# Fitting a minibinder to a bacterial glutaredoxin

The site considered here, on a glutaredoxin family protein from Micrococcaceae, poses a mixed chemical problem. Exposed aromatic rings lie among acidic and basic side chains, so a binder has to cover a greasy patch without stripping water from nearby charges and leaving them unpaired.

The target sequence: MSSVQTPREIKLLVRSGCHLCLAAAKTLDEVTSRLGYTWQSVDIDEDPELLAQHSEEVPVLLVDGRVRDFWVIDAQRLESLLAG

The starting design, a helical minibinder of 72 residues: SNEAEVIDALYKDIKDIIFELGIDPEDPGIVKKVIRAFKKVIKKAKDPKKLAEIKKEIKKVKKEIKKLKKKD

Predicted structure:
């Protein structure tokens, strides 16, 4: 009987027209599906506070409310974060 | 286009430098300053004739990041 994995809050902050965001989402899909996690895309253009904070930094990877990576998401780093 | 590929490679190189320097992505103050410093370099990368200048600017920003890490 496998145990229920510990829930993790995984979000990718993105914007429309974000050059790097598509590749980052692909990396999240590949890693999270392999490890049995889900993630959310958050369009910061719809959130004035997030837009003010992060408009120049997207994509931004948040794990459990903390920034862990940005721009080009490193799949091995993400896998290590989620395994631990 | 060729410009997009150069810019994507530049983002990856800059991020690798940031992590090589041991900058914690969870530290919002230093991460935000680092991103803003490199964004000016990325803006210049729109002109492929400025590639030598971009490498020089990356070295300047790397030096500035070392100062920021030392202070806070």
């Amino acid at each position: 009987m496998s145990s229920v994995q510990t829930p993790r809050e995984i979000k990718l902050l993105v914007r429309s027209g974000c050059h790097l965001c598509l590749a980052a989402a692909k990396t999240l899909d590949e890693v999270t599906s392999r490890l049995g996690y889900t993630w959310q895309s958050v369009d910061i253009d719809e959130d004035p506070e997030l837009l003010a904070q992060h408009s120049e930094e997207v994509p931004v990877l948040l794990v459990d409310g903390r920034v862990r990576d940005f721009w080009v998401i490193d799949a091995q780093r993400l896998e290590s974060l989620l395994a631990g | 286009s060729n410009e997009a590929e150069v810019i994507d490679a530049l983002y990856k190189d800059i991020k690798d430098i940031i992590f090589e320097l041991g900058i914690d992505p969870e530290d919002p103050g230093i991460v935000k300053k680092v991103i803003r410093a490199f964004k000016k370099v990325i803006k210049k990368a729109k002109d492929p004739k400025k590639l030598a200048e971009i490498k020089k600017e990356i070295k300047k920003v790397k030096k500035e990041i070392k100062k920021l890490k030392k202070k806070d």

All structures here are computed rather than measured, as is every verdict on whether a mutation strengthens, weakens or maintains binding.

In the starting model, the binder's first two helices cover target Phe70 and Trp71, and the loop between them lies against target Arg66, Val67 and Arg68. Each round mutates the template, meaning the best design so far, and is compared with it. Mutations are always in the binder.

1. Phe19Ser and Phe38Tyr come together. Phe19, in helix 1, rests against target Arg77, while Phe38, in helix 2, has no consistent partner. The pair is disfavored by the calculation, and the template stays. The variant cannot be placed on the target with confidence. Losing the ring beside Arg77 is a plausible cause, but the two effects cannot be separated.

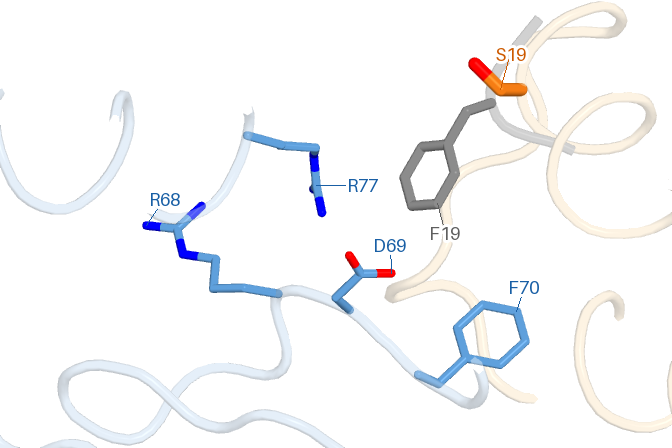
Phe19Ser near target Arg68, Asp69, Phe70 and Arg77, with the old side chain gray, the new one orange and target residues blue. Dashes in these pictures mark polar contacts in a single prediction; the text goes by what most predictions agree on, which may be fewer bonds.

2. Asp8Gln and Tyr11Met alter helix 1, where Asp8 hydrogen-bonds to target His19 and Tyr11 lies against target Leu20 and Trp71. The pair is predicted to be tolerated, leaving the template unchanged. Gln8 touches Leu20, and Met11 keeps the tyrosine's partners. Binder Phe38 replaces Ile14 against Trp71, and binder Lys15 nears the like charge of target Arg77. Methionine appears able to supply similar nonpolar cover.

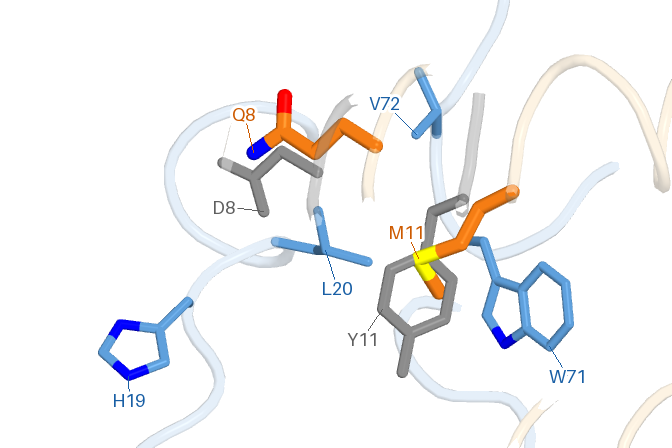
Tyr11Met and Asp8Gln with target His19, Leu20, Trp71 and Val72.

3. Asp8Asn, at the contact with target His19, is paired with Lys32Leu in helix 2. Lys32 forms a salt bridge with target Glu57 and a hydrogen bond to the backbone of target Gln53. The combination is predicted to impair binding and is dropped. No reliable bound arrangement emerges. Leucine can make neither of lysine's polar interactions, which may explain the loss, though neither mutation is isolated.

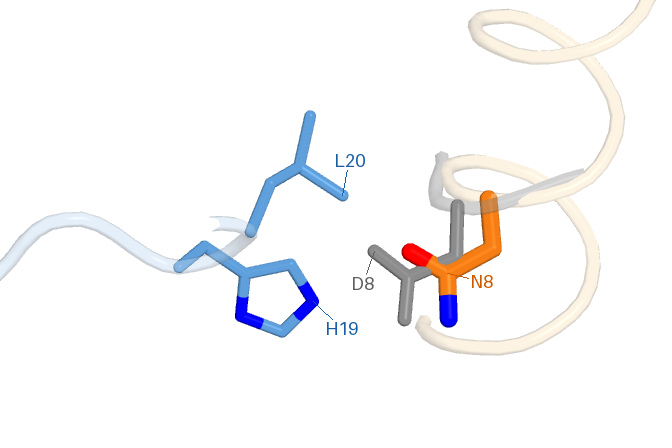
Asp8Asn, overlaid on the template's pose, beside target His19 and Leu20.

4. Val31Ala and Ile35Met change helix 2. Val31 only grazes target Phe70, while Ile35 sits against target Glu57 and Trp71. Predicted binding is about the same, and neither is kept. Ala31 has no regular contact, Met35 adds Phe70 to the isoleucine's partners, and binder Lys32 loses its salt bridge. The gains and losses may cancel.

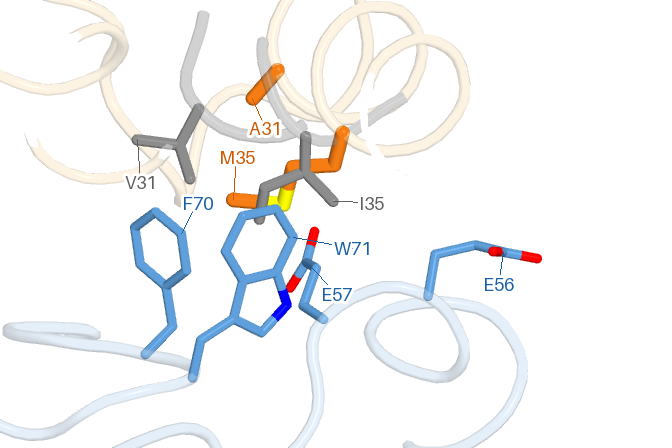
Ile35Met and Val31Ala with target Glu56, Glu57, Phe70 and Trp71.

5. Asp8Ala removes the carboxylate that hydrogen-bonds to target His19. The calculation is indifferent, so Asp8 remains. Alanine merely brushes target Leu20 and Val72, suggesting that the hydrogen bond is worth little. That is common where water can serve as an alternative partner.

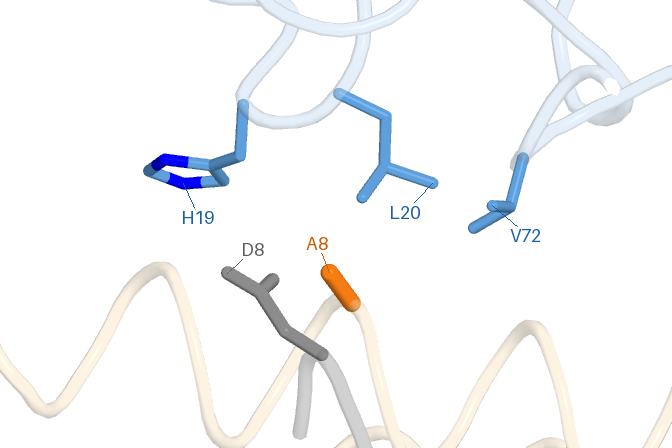
Asp8Ala near target His19, Leu20 and Val72.

6. Pro28Arg replaces a residue early in helix 2 that has no lasting contact with the target. It is predicted to improve binding greatly and joins the template. Arg28 forms a salt bridge with target Glu57. Elsewhere, binder Lys12 meets target Val72, binder Phe19 meets target Asp69, and binder Asp24 pairs with target Arg66, while binder Ile14 eases off target Trp71. Exchanging rigid proline for a flexible polar residue may help the whole interface settle, beyond any benefit from the new charge.

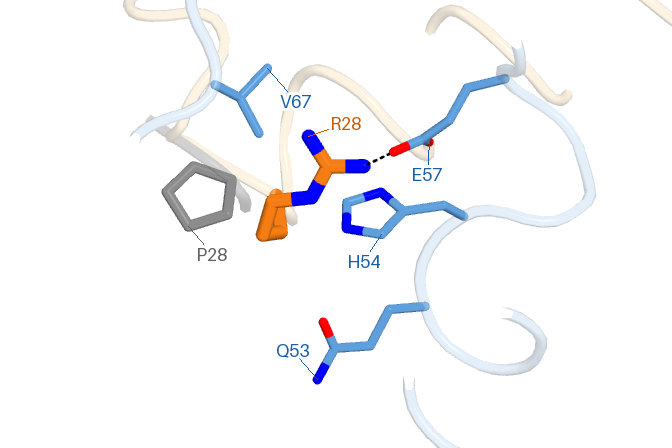
Pro28Arg with target Gln53, His54, Glu57 and Val67.

7. Ala4Gln lengthens a helix 1 side chain that has no stable target partner. The change is computed to be neutral and is not adopted. Gln4 touches and hydrogen-bonds to target His19, and binder Ile18 gains contact with target Phe70. Immobilizing a flexible side chain at the rim may cost as much as these contacts return.

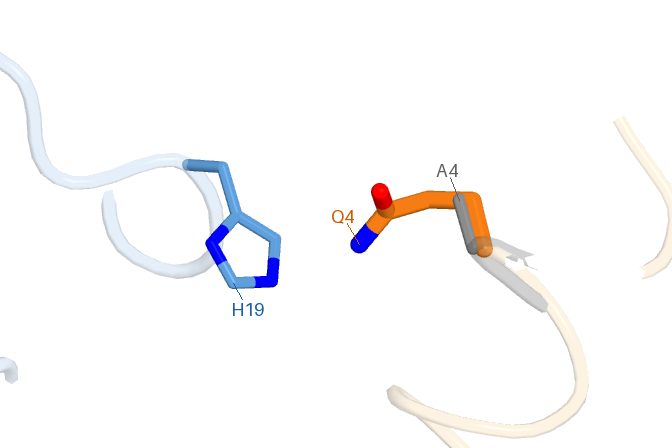
Ala4Gln beside target His19.

8. Tyr11Trp enlarges a helix 1 ring that now nestles against target His19, Leu20 and Trp71. The calculation disfavors it, and tyrosine stays. Trp11 retains only Trp71, and binder Lys12, Glu26 and Phe38 lose their packing against target Val72, Val67 and Trp71, respectively. The larger ring probably fits poorly and shifts the binder.

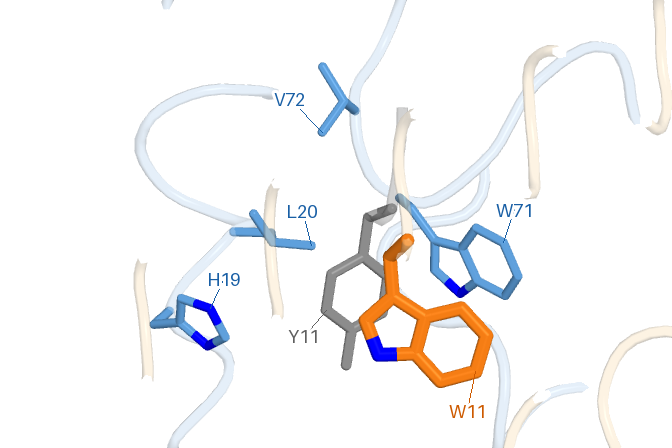
Tyr11Trp among target His19, Leu20, Trp71 and Val72.

9. Glu26Leu changes the loop, where Glu26 lies along target Arg66 and Val67 and hydrogen-bonds to the Val67 backbone. It is predicted to be severely damaging and is discarded. The model gives no trustworthy placement, so new contacts cannot be read. A hydrocarbon side chain is presumably a poor match for an arginine's charge and an exposed stretch of backbone.

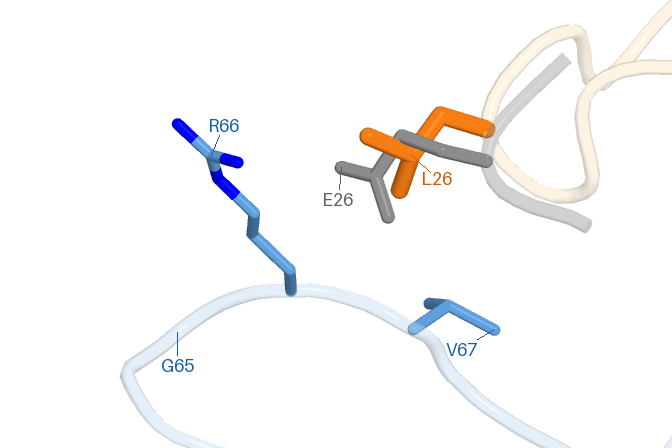
Glu26Leu with target Gly65, Arg66 and Val67.

10. Asp8Phe puts a ring where aspartate hydrogen-bonds to target His19 and touches target Leu20. Binding is predicted to hold steady, and the template stands. Phe8 contacts target Leu20, Ala23 and Val72. Binder Ile14 and Ile18 gain packing on the target's aromatic patch, while binder Phe38 leaves it and binder Glu26 stops packing against target Val67. Extra nonpolar surface here seems to redistribute contacts without net benefit.

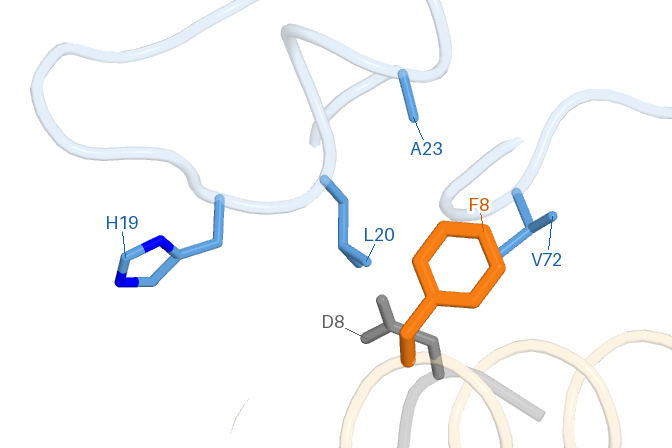
Asp8Phe near target His19, Leu20, Ala23 and Val72.

11. Ile14Gly and Glu26Asp shrink residues in helix 1 and the loop. Ile14 only skims target Trp71, and Glu26 contacts target Arg66 and Val67. The pair is favored by the calculation, and both enter the template. Asp26 keeps those contacts, including the backbone hydrogen bond, and adds a salt bridge to Arg66, while Gly14 remains marginal. Binder Lys15, Ile18 and Lys39 gain packing against target Val72, Phe70 and Trp71, respectively, and binder Pro25 leaves Phe70. A better placed carboxylate, reduced crowding or both could be responsible.

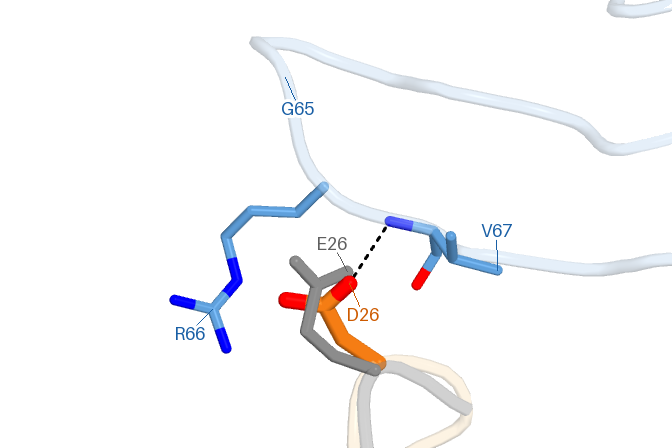
Glu26Asp beside target Gly65, Arg66 and Val67.

12. Arg28Glu reverses the charge of the residue paired with target Glu57. The reversal is predicted to be tolerated, though Arg28 stays. Glu28 hydrogen-bonds to target Gln53 instead. The salt bridge thus looks dispensable, and the gain in round 6 may owe more to removing proline or providing a long polar side chain.

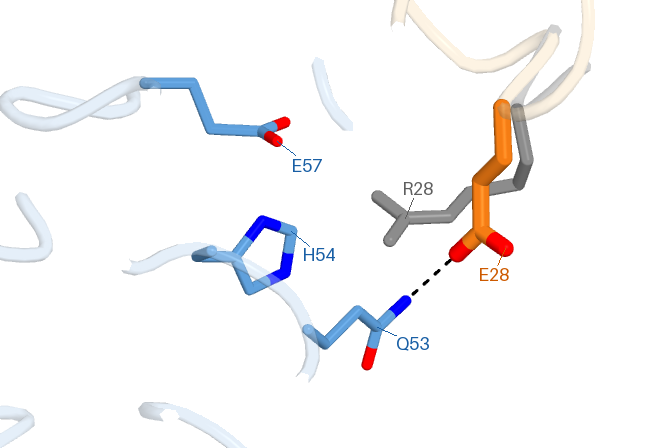
Arg28Glu with target Gln53, His54 and Glu57.

13. Asp26Val replaces the loop acid that pairs with target Arg66 and hydrogen-bonds to the backbone of target Val67. This is predicted to impair binding, so aspartate is retained. Val26 still touches Arg66 but loses the salt bridge and its hold on Val67. Together with round 9, this suggests that the position needs an acid's polar interactions more than bulk.

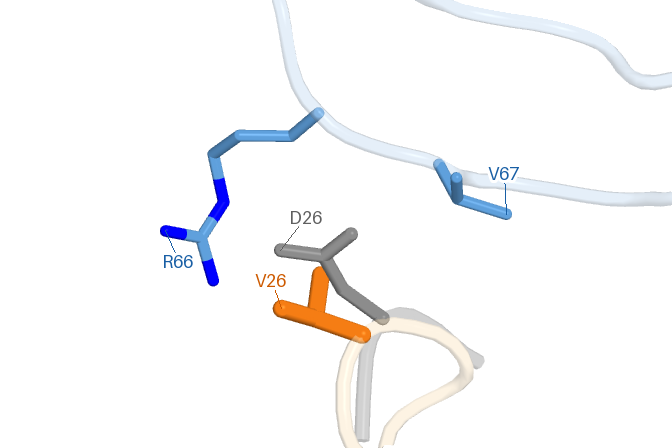
Asp26Val next to target Arg66 and Val67.

14. Lys39Leu changes a helix 2 residue that leans on target Glu56 and Trp71 and forms a salt bridge with the glutamate. The calculation finds little difference, and lysine remains. Leu39 preserves the packing without the charge, so lysine's hydrocarbon stem may be its more useful part here.

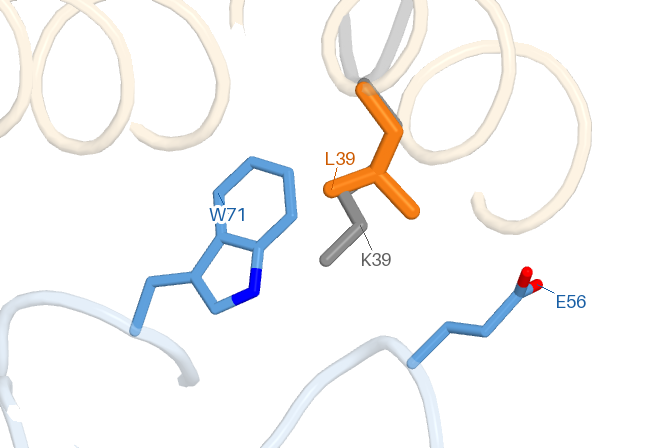
Lys39Leu with target Glu56 and Trp71.

15. Gly14Val restores a side chain at a position that scarcely reaches target Trp71. The mutation is disfavored by the calculation and left behind. Val14 makes no better contact, while binder Tyr11 loses target His19, binder Lys15 stops packing against target Val72, and binder Lys32 loses its salt bridge to target Glu57. A branched side chain here may indirectly disturb how the helices sit, which could also apply to the original isoleucine.

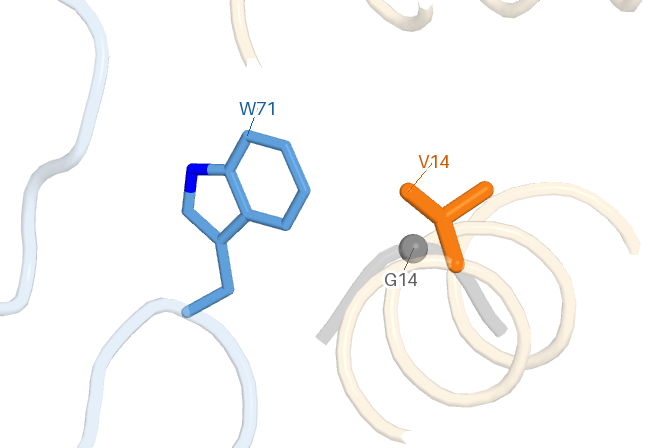
Gly14Val near target Trp71.

16. Phe19Leu and Arg28Tyr are made together. Phe19 covers target Asp69 and Arg77, and Arg28 pairs with target Glu57. A large loss of binding is predicted, and neither is carried forward. Leu19 keeps only Arg77, while Tyr28 makes glancing contact with target Ala52, Gln53 and Glu57. Losing the flat ring at 19, adding a bulky one at 28 or both may be to blame.

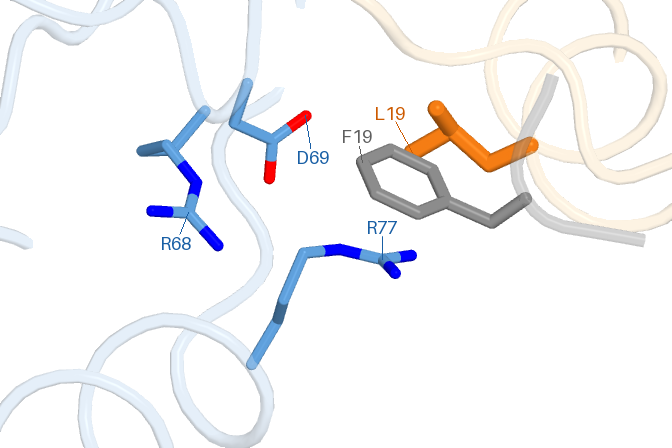
Phe19Leu with target Arg68, Asp69 and Arg77.

17. Lys15Asn changes a helix 1 residue that contacts target Asp69, Phe70 and Val72. The lysine forms a salt bridge with Asp69 and hydrogen-bonds to the Val72 backbone, but sits near positively charged target Arg77. The mutation is predicted to be advantageous and is adopted. Asn15 hydrogen-bonds to Asp69, Arg77 and the backbones of Phe70 and Val72. Binder Ile35 also gains target Glu56, while binder Val31 loses Phe70. A neutral amide both donates and accepts hydrogen bonds, which probably suits these mixed charges while removing the repulsion.

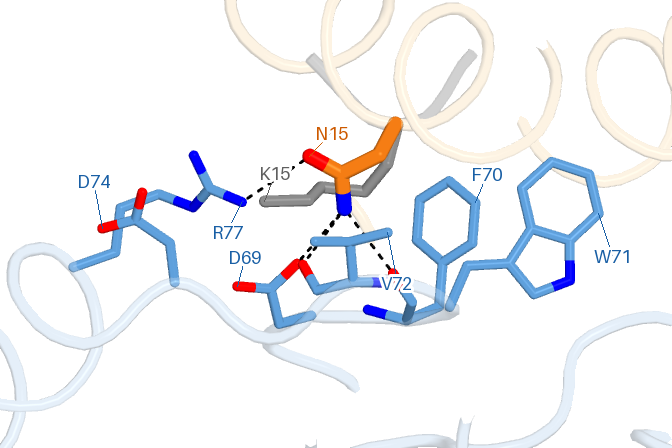
Lys15Asn among target Asp69, Phe70, Val72 and Arg77.

The best design overall carries Ile14Gly, Lys15Asn, Glu26Asp and Pro28Arg. Its interface is modelled with confidence, and it is predicted to bind far better than the starting design.

The final sequence: SNEAEVIDALYKDGNDIIFELGIDPDDRGIVKKVIRAFKKVIKKAKDPKKLAEIKKEIKKVKKEIKKLKKKD

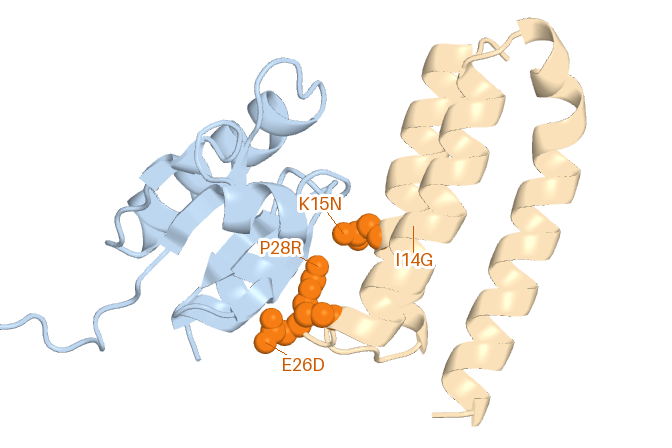
The final complex, with the target pale blue, the binder pale orange and side chains that differ from the start as orange spheres.

For this target, the predictions favor nonpolar cover over the aromatic patch, bordered by well-fitted polar groups. Binder Tyr11, Ile35, Phe38 and Lys39 surround target Trp71, binder Ile18 and Ile35 cover target Phe70, and binder Phe19 lies over target Asp69 and Arg77. The clearest polar preferences are a small amide at binder position 15 and an acid at 26, both of which reach the target's backbone. Glycine is preferred to valine at 14, and a long polar residue of either charge serves at 28. Binder positions 4 and 8 are permissive, and 39 does not need its charge.

The predictions argue against hydrophobic residues at binder position 26, tryptophan at 11 and proline at 28. Binder Phe19 and Lys32 are prudent to keep, although their replacements appear only alongside other mutations.